User: The target is the CSD domain-containing protein from Ensifer, and the binder is an antibody Fv. Each chain is numbered sequentially from its first residue.
Target sequence: MITGTIMRFDFNRGYGFVQPEDGSRAVYVDARALYRSGIKSIFPGQTFRFEIWKDEKGRIAARNLRL
Starting Fv, with VH as HC and VL as LC: VH: QVQLPESGPRLVKPSETLSLTCSVSGESITNIYALWTWIRQHPGKGLEWIGNINAFGETNYSPSLKTRLTISIDTSKNQFYLRLNSATAADTAVYYCARRGILYDRSTDTLKYEMVWGQGTTVTVSS VL: DIVMTQSPLSLPVTPGEPASISCRSSQSLLDSEGSNFLDWYLQKPGQSPQLLIYLASNRASGVPDRFSGSGSGTYFTLKISRVEAEDVGVYYCMQSLETPWTFGQGTKVEIK

Structure prediction before any mutation:
């Protein structure tokens, strides 16, 4: 689990990016990951704990997001 | 089911402010997967997107209306609002509120999109 | 602004026959993930618009399978395999890739 901040989420396209606190590369997140994590409320600059994984398409992405 | 009745004055005088309320029922307006939207339809013409607002109050406005336009949200009342200043006859239209939303289908692990429209309210700008 | 152009603007139909409506956009409607942000709506007489197709080819919940959408990029088609009397109204395409979201002019479908 690492900590990061949501940078921008496009609510019509259904994806955005999380910036890790340690300054590493921003991580892709989509509405599926948010829904699977039970996230019901999100605002710009909100901090999450999450796992980085390589998804089925080979993208470096976030999963298991928690407040 | 989500319901989106529009309400407000049906007659507005030129130069006055056009104000409408969308009352959302069947869903919380704080749903982060929803964009609360205003669209209008001029007499005998097609549809024009006015703008939208999300649960955090972030807005997108039609550039042609932006200087006169305010869209706002009141989460405690489960409502969102349209305010269009300096009304003219060109603002005469049927006004719709709508919910653009993303749903997650667990069984297929996919996103689905919705667009649910209110019934519309006619606003006439006339002296 | 992305300009959406529909053809035809008027489409008289006979019940039981197929119908086809096209929509062209002045710019590609593909996002970086390969989705086309193009919807089709039907506005029946005296009613609000209703969503038929989202993301170019997906039927919305409750929409009969006689409706299908296809196309990608800048050219899209809505097909009705067998028109029914209840299908009359004005059909609109709409792009939601970029604000302002924009609609085509509408195609009026009516029984001849």
């Amino acid at each position: 689990m690492i900590t990061g901040t949501i940078m921008r989420f496009d609510f019509n396209r259904g994806y955005g990016f999380v910036q890790p606190e340690d300054g590493s590369r921003a991580v892709y997140v989509d509405a599926r990951a948010l829904y699977r994590s039970g996230i019901k409320s999100i605002f710009p600059g909100q901090t999450f704990r999450f796992e980085i994984w390589k998804d089925e398409k080979g993208r470096i992405a976030a999963r298991n997001l928690r407040l | 089911q989500v319901q989106l009745p529009e309400s407000g004055p049906r007659l507005v005088k030129p130069s006055e402010t056009l104000s409408l309320t969308c009352s959302v029922s069947g869903e919380s307006i704080t749903n982060i997967y929803a964009l609360w939207t205003w669209i209008r339809q001029h007499p005998g013409k097609g549809l024009e997107w006015i703008g939208n607002i999300n649960a955090f109050g972030e807005t997108n406005y039609s550039p042609s209306l932006k200087t006169r336009l305010t869209i706002s949200i009141d989460t405690s009342k489960n409502q969102f609002y349209l305010r269009l200043n300096s009304a003219t006859a060109a603002d005469t239209a049927v006004y719709y509120c709508a919910r653009r939303g993303i749903l997650y289908d667990r069984s297929t692990d996919t996103l689905k999109y919705e667009m649910v429209w209110g019934q519309g309210t006619t606003v006439t700008v006339s002296s | 602004d992305i300009v959406m152009t529909q053809s035809p603007l008027s489409l008289p139909v006979t019940p039981g026959e197929p119908a086809s409506i096209s929509c062209r956009s002045s710019q590609s409607l593909l996002d970086s993930e390969g989705s086309n942000f193009l919807d089709w709506y039907l506005q029946k007489p005296g009613q609000s618009p209703q969503l038929l197709i989202y993301l170019a080819s997906n039927r919305a919940s409750g929409v009969p399978d006689r409706f299908s959408g296809s196309g990608s990029g800048t050219y899209f088609t809505l097909k009705i395999s067998r028109v029914e009397a209840e299908d009359v109204g004005v059909y609109y395409c709409m792009q939601s890739l970029e604000t302002p979201w924009t609609f085509g002019q509408g195609t009026k479908v009516e029984i001849k």
No laboratory measurement lies behind this discussion: structures and outcomes alike are computed. The starting Fv is the first template. Trial 1 combines two mutations, HC Y33→N in CDR-H1 and HC R100→Y in CDR-H3. What does the template lose or gain?

Expert: In the template, HC Y33 packs against A31, L34 and Y35 of the target's helix, and its side chain hydrogen-bonds to the backbone of target I39. HC R100 hydrogen-bonds to target N12. The double mutant is predicted to be deleterious, so the template stays. N33 keeps only target Y35, by packing and a hydrogen bond, while Y100 makes just slight contact with N12. A likely reason is that small, polar asparagine cannot replace the tyrosine's broad aromatic surface, but the trial doesn't separate the two mutations.

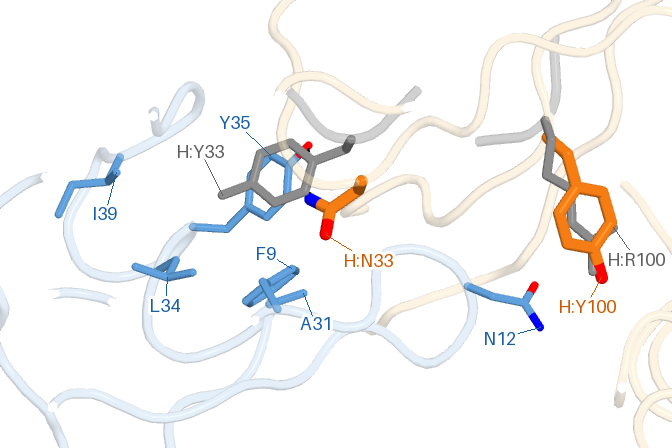
HC Y33→N and HC R100→Y, with the old side chains in gray, the new ones in orange and target residues F9, N12, A31, L34, Y35 and I39 in blue. Each close-up shows one of several predicted models, with close polar atoms joined by dashes; the text follows the consensus of the predictions, so the two can differ.

User: Trial 2 is LC L97→F, in CDR-L3. L97 packs on target R13 and also hydrogen-bonds to it through its own backbone. Does a ring do better there?

Expert: In silico it is neutral, and the template is kept. F97 still packs on R13 and keeps the backbone hydrogen bond. Elsewhere, HC R100 and the side chain of LC S96 lose their hydrogen bonds to target N12. Either hydrophobic side chain seems able to cover R13, which would explain why so little changes.

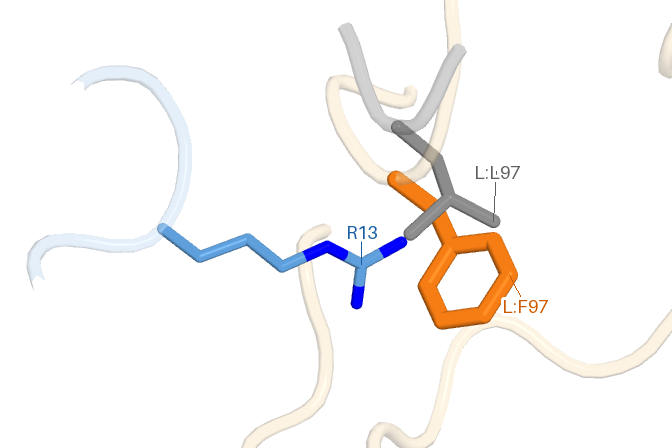
LC L97→F beside target residue R13.

User: Trial 3 pairs HC Y33→F with HC L111→E. The first removes only a hydroxyl; the second puts a negative charge in CDR-H3. What were the two old residues doing?

Expert: HC Y33 has the helix packing and the hydrogen bond to the backbone of I39 described above. HC L111 packs on target A31 and R32. The pair is a poorer predicted binder than the template, which remains in place. F33 still packs on A31, L34 and Y35, and adds K40, but its hydrogen bond is gone. E111 stays against A31 and R32 and hydrogen-bonds to their backbone, yet it also sits near target D30. Repulsion between those two negative charges may contribute, though the lost tyrosine hydroxyl could matter as well.

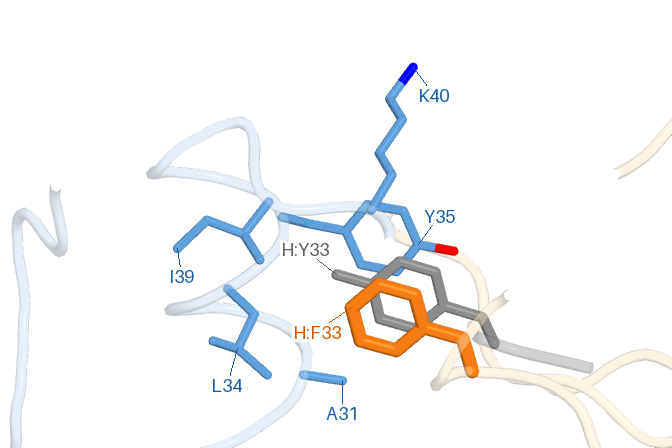
HC Y33→F with target residues A31, L34, Y35, I39 and K40.

User: Trial 4 tries HC Y33→L together with LC S32→Y. So an aliphatic side chain replaces the CDR-H1 tyrosine, and a tyrosine replaces a serine in CDR-L1. What is at stake on the light chain?

Expert: LC S32 hydrogen-bonds to target Y15, while HC Y33 has the same role as before. The pair is predicted to be neutral, so neither mutation is carried forward. L33 packs on F9, A31 and Y35 of the target, and LC Y32 touches R13 and Y15 only lightly. Leucine is still hydrophobic, which may be why it holds on to part of the helix surface. The result suggests that the tyrosine's hydrogen bond is not indispensable, at least in this pairing.

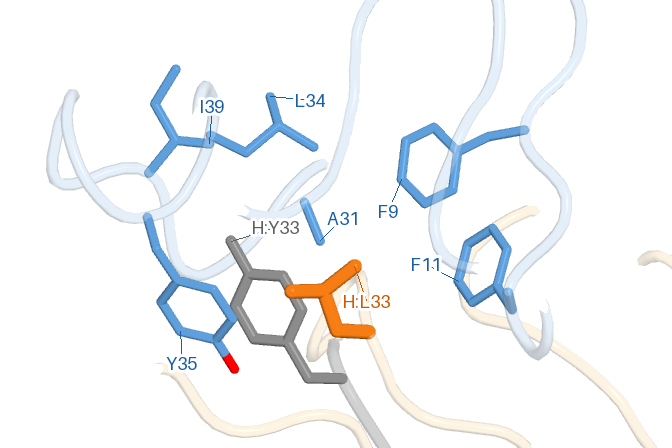
HC Y33→L with target residues F9, F11, A31, L34, Y35 and I39.

User: Trial 5 changes two heavy-chain residues, I32→S in CDR-H1 and F56→H in CDR-H2. Both swap a hydrophobic side chain for a more polar one. What do the old ones cover?

Expert: They lie over one loop of the target. HC I32 packs on K40, S41 and I42, and HC F56 packs on F11, I42, F43 and P44. Together the mutations outperform the template in silico, and both are carried into a new template. S32 now has only a light touch on K40. H56 packs on F43, and its side chain hydrogen-bonds to the backbone of I42; nearby, HC Y33 also reaches K40. A plausible reading is that a ring able to hydrogen-bond suits this loop, with its exposed backbone, but the share owed to each mutation is unknown.

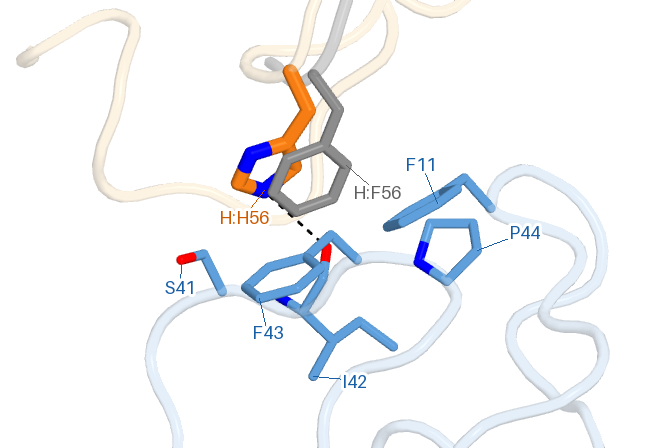
HC F56→H with target residues F11, S41, I42, F43 and P44.

User: Trial 6, on that new template, is HC L103→I in CDR-H3, a change of shape with no change in polarity. Does L103 matter?

Expert: It makes only marginal contact with target Y35. The mutation is predicted to be neutral, and L103 stays. I103 has the same marginal contact, so a small change of shape at the edge of the interface has little to act on.

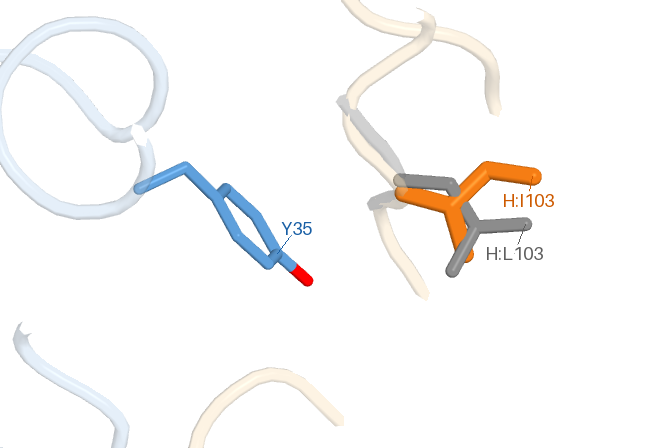
HC L103→I near target residue Y35.

User: Trial 7 joins HC Y113→A, in CDR-H3, with LC S96→Y, in CDR-L3. One removes a large side chain and the other adds one. What do they start from?

Expert: The side chain of HC Y113 hydrogen-bonds to the backbone of target N12 and R13. LC S96 hydrogen-bonds to N12 through both its backbone and its side chain. The double mutant is predicted to destabilize the complex strongly, and the template is unchanged. A113 has no lasting contact with the target. Y96 packs on N12 and keeps the backbone hydrogen bond, but not the one from the side chain, and HC R100 loses its hydrogen bond to N12 too. Alanine has no polar group to replace the tyrosine's, a likely part of the loss, although the bulk added at LC 96 may share the blame.

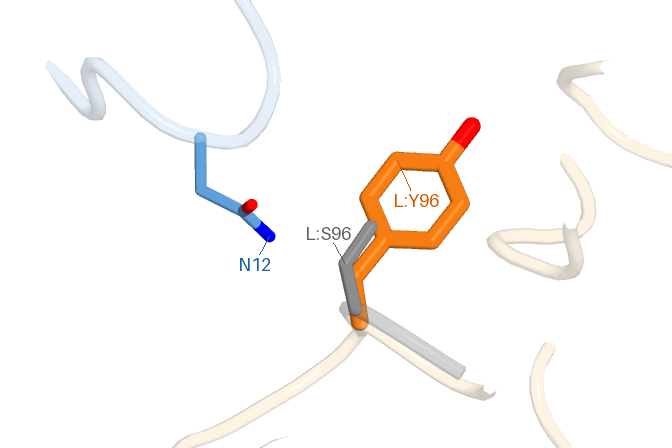
LC S96→Y beside target residue N12.

User: Trial 8 is HC Y104→H, in CDR-H3. Y104 packs on R32, Y35 and R36 of the helix. Can a smaller ring do the same job?

Expert: By prediction, yes: the mutation is neutral, and the template keeps its tyrosine. H104 packs on the same three target residues. Histidine is also a flat aromatic ring, which probably lets it lie against the arginines and Y35 in much the same way.

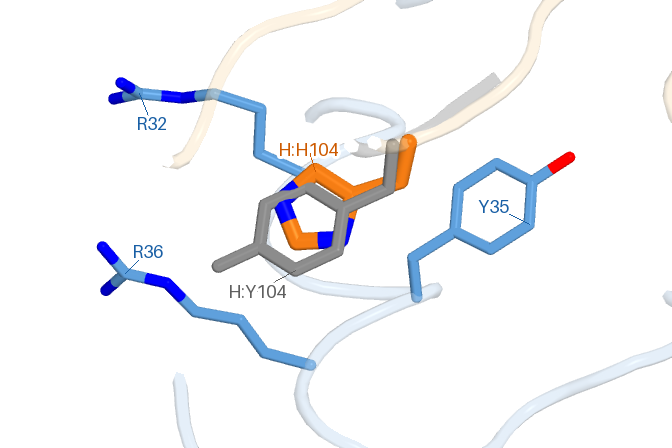
HC Y104→H with target residues R32, Y35 and R36.

User: Trial 9 takes LC S32→Y by itself. In the current template, what does S32 do?

Expert: Less than at the start, as it now only grazes target Y15. The mutation is neutral in the predictions and isn't adopted. Y32 also just grazes Y15. Around it, LC D31 comes to pack on target R13, and LC E33 gains a salt bridge with K57. Those extra contacts don't translate into a predicted gain, and the contacts alone don't say why.

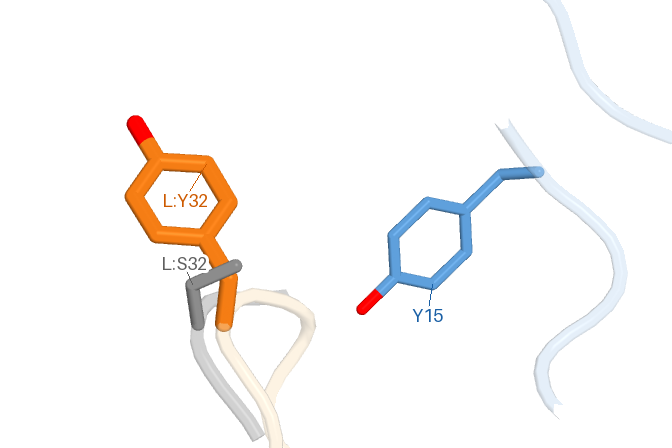
LC S32→Y near target residue Y15.

User: Trial 10 combines HC L111→I with LC W101→L. Both new residues stay hydrophobic, but the tryptophan gives up a lot of surface. What do the old ones touch?

Expert: HC L111 packs on target A31 and R32, and LC W101, in CDR-L3, packs on N12. The pair is predicted to be neutral, so the template stands. I111 keeps A31 and R32 and adds Y35, whereas L101 hardly reaches N12. Isoleucine is close to leucine in size and character, which fits its easy acceptance. A small gain at one site could be hiding a small loss at the other, and this trial can't rule that out.

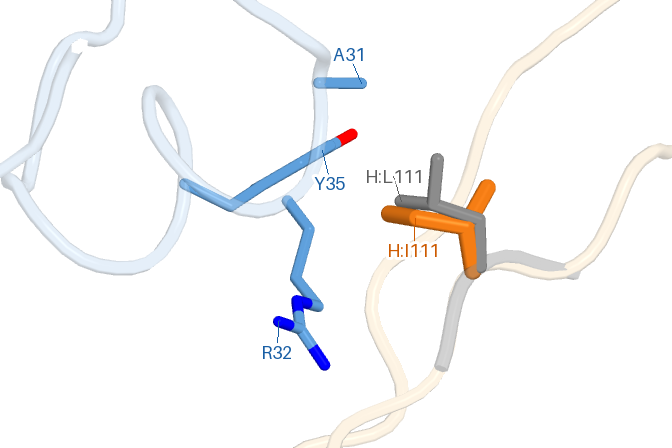
HC L111→I with target residues A31, R32 and Y35.

User: Trial 11 is HC Y104→F with HC L111→Y. That strips a hydroxyl from one CDR-H3 position and puts a large aromatic residue at another. Does the helix side of the target accept it?

Expert: The old residues share that helix, Y104 on R32, Y35 and R36, and L111 on A31 and R32. The double mutant underperforms the template in silico and is dropped. On paper its contacts look good: F104 packs on the same three residues, and Y111 keeps A31 and R32 while hydrogen-bonding to their backbone. The listed contacts therefore don't explain the loss. One possibility is that the bulky ring at 111 fits less comfortably than leucine.

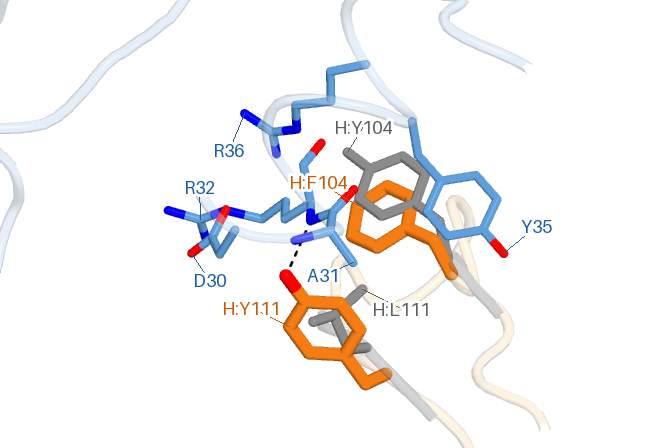
HC L111→Y and HC Y104→F with target residues D30, A31, R32, Y35 and R36.

User: Trial 12 is LC E33→L, in CDR-L1. E33 packs on target Y15 and Y28 and forms a salt bridge with R59. What happens when the charge goes?

Expert: Little, according to the model: the mutation is neutral, and E33 remains in the template. L33 still packs on Y15 and Y28, but has no salt bridge. Hydrophobic contact with the two tyrosines may make up for the lost charge pairing.

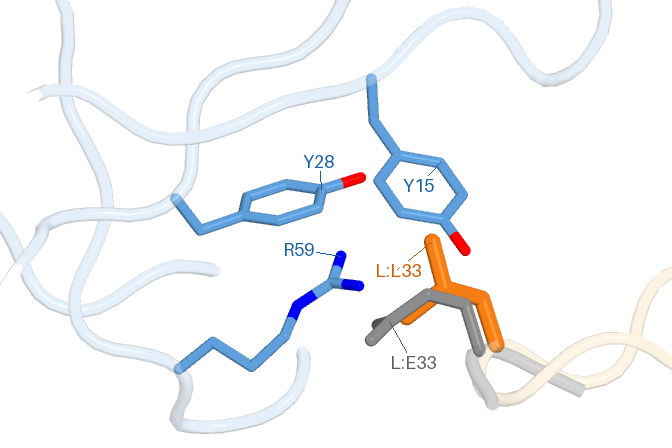
LC E33→L with target residues Y15, Y28 and R59.

User: Trial 13 returns to HC L111, now mutated alone to F. Does an aromatic residue work here without a partner mutation?

Expert: L111 starts from its packing on A31 and R32. L111→F is a poorer predicted binder, and leucine is retained. F111 packs on R32 but no longer on A31. The ring may simply be too bulky to settle where leucine does, which would also fit the tyrosine result in trial 11.

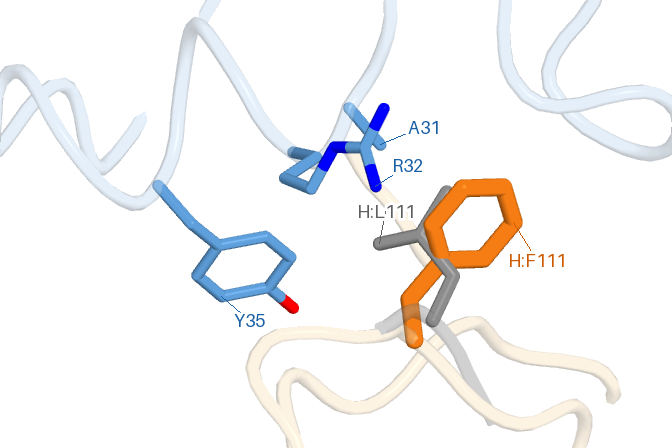
HC L111→F with target residues A31, R32 and Y35.

User: Trial 14 sets HC Y104→K beside LC E33→I. Y104 rests on R32, Y35 and R36, and E33 on Y15 and Y28 with its salt bridge to R59. How does this pair fare?

Expert: It is predicted to be strongly deleterious, and the template doesn't change. K104 has no stable contact with the target, while I33 still packs on Y15 and Y28. Hydrogen bonds from HC R100 to N12 and from the backbone of HC I102 to Y35 also disappear. Lysine brings a positive charge towards R32 and R36, so repulsion is a likely cause. The light-chain change looks milder by its contacts, but it was not tested alone.

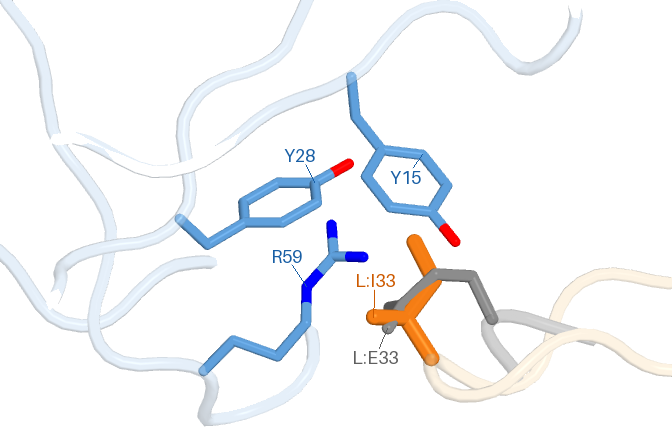
LC E33→I with target residues Y15, Y28 and R59.

User: Trial 15 is HC Y104→G, which removes that side chain altogether. What remains on the helix?

Expert: Of the tyrosine's packing on R32, Y35 and R36, only a faint contact with Y35. The mutation is predicted to destabilize the complex, and Y104 stays. HC D109 also loses its salt bridge with R32 and comes near target E56, a residue of like charge. Glycine offers no ring to cover the arginines, the simplest explanation for the loss.

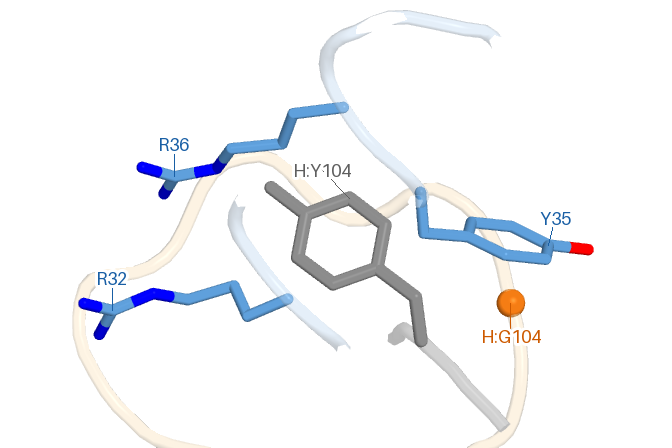
HC Y104→G with target residues R32, Y35 and R36.

User: Trial 16 makes two CDR-H3 positions smaller and more polar, HC L111→N and HC Y113→S. What do they give up?

Expert: L111 has its packing on A31 and R32, and Y113 its side-chain hydrogen bonds to the backbone of N12 and R13. The pair is predicted to be deleterious, so the template holds. N111 still packs on both helix residues and hydrogen-bonds to the backbone of R32, but S113 makes no steady contact. Serine is probably too short to do the tyrosine's work, though the asparagine may also cost something.

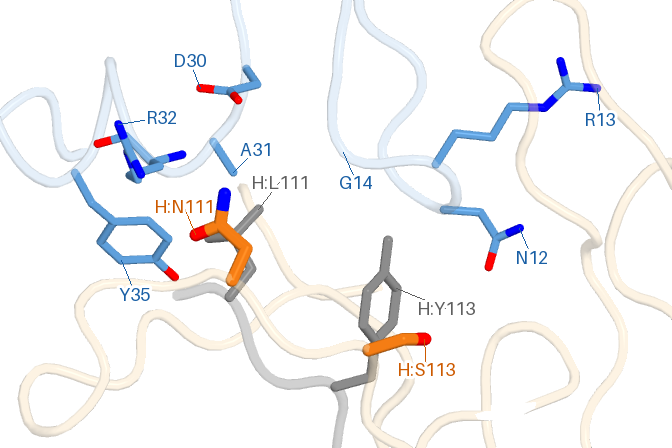
HC L111→N and HC Y113→S with target residues N12, R13, G14, D30, A31, R32 and Y35.

User: Trial 17 is LC F37→W, in CDR-L1. F37 packs on target R13 in the current template. Is there room for a larger ring?

Expert: The predictions say there is: the mutation is beneficial, and W37 joins the template. It packs on both N12 and R13. HC Y113 now packs on R13 as well, though it loses its hydrogen bond to the backbone of N12. Tryptophan's larger aromatic surface probably covers the arginine side chain better.

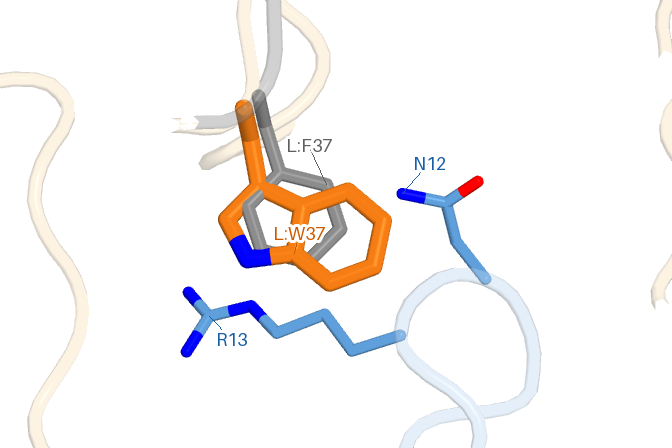
LC F37→W with target residues N12 and R13.

User: Trial 18 is HC N54→H, in CDR-H2. N54 only brushes target F11. What does a histidine do there?

Expert: It is predicted to stabilize the complex, and H54 is carried forward. H54 packs on F11, an aromatic ring against an aromatic ring where asparagine had little to offer. There is a price nearby, as HC H56 loses its hydrogen bond to the backbone of I42 and its packing on that residue. The new contact with F11 may outweigh that.

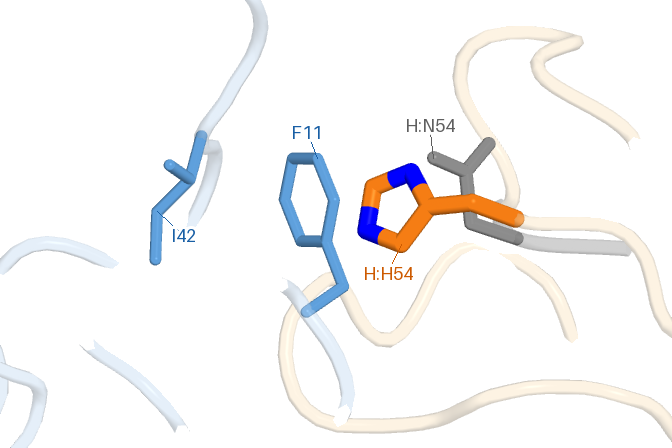
HC N54→H with target residues F11 and I42.

User: Which design is the best overall, and how does it compare with the start?

Expert: It is the template after trial 18, carrying HC I32→S, N54→H and F56→H and LC F37→W. It is a far better predicted binder than the starting Fv, and its interface is modelled with confidence.
Final Fv: VH: QVQLPESGPRLVKPSETLSLTCSVSGESITNSYALWTWIRQHPGKGLEWIGNIHAHGETNYSPSLKTRLTISIDTSKNQFYLRLNSATAADTAVYYCARRGILYDRSTDTLKYEMVWGQGTTVTVSS VL: DIVMTQSPLSLPVTPGEPASISCRSSQSLLDSEGSNWLDWYLQKPGQSPQLLIYLASNRASGVPDRFSGSGSGTYFTLKISRVEAEDVGVYYCMQSLETPWTFGQGTKVEIK

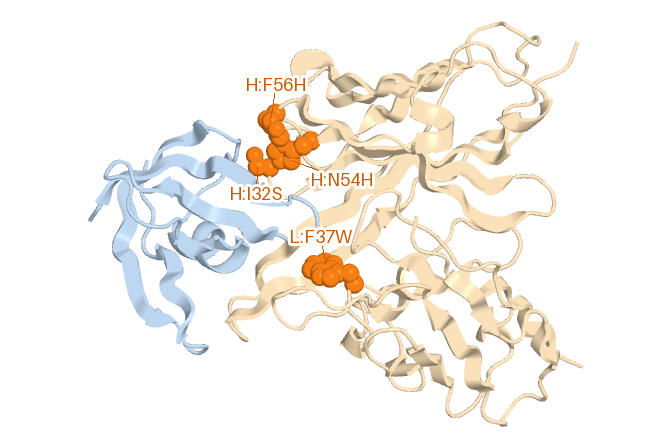
The whole final complex, with the target in pale blue, the binder in pale orange and the side chains that differ from the start as orange spheres.

User: What, then, does this target want from a binder?

Expert: The predictions favor aromatic cover over the target's N12 and R13. LC 37 is best served by tryptophan, and HC 113 should stay tyrosine, since both trials that shortened it did worse, though each had a partner mutation. LC 97 needs a hydrophobic residue, and leucine or phenylalanine will do.

Against the helix, HC 104 needs a flat ring to lie on R32, Y35 and R36. Tyrosine and histidine are equivalent there, glycine is worse, and lysine is best avoided beside two arginines. HC 111 favors a compact aliphatic side chain: phenylalanine alone is worse, and tyrosine, glutamate and asparagine all appear in losing pairs. HC 33 favors a sizeable hydrophobic contact. Tyrosine is the safe choice, and leucine was tolerated in a pair.

Around F11 and the loop from K40 to P44, histidine at HC 54 is favored, as is the combination of S32 and H56, whose separate effects remain unknown. LC 33 can be glutamate or leucine, so its salt bridge seems optional, and HC 103 and LC 32 are poor places to look for gains among the changes tried.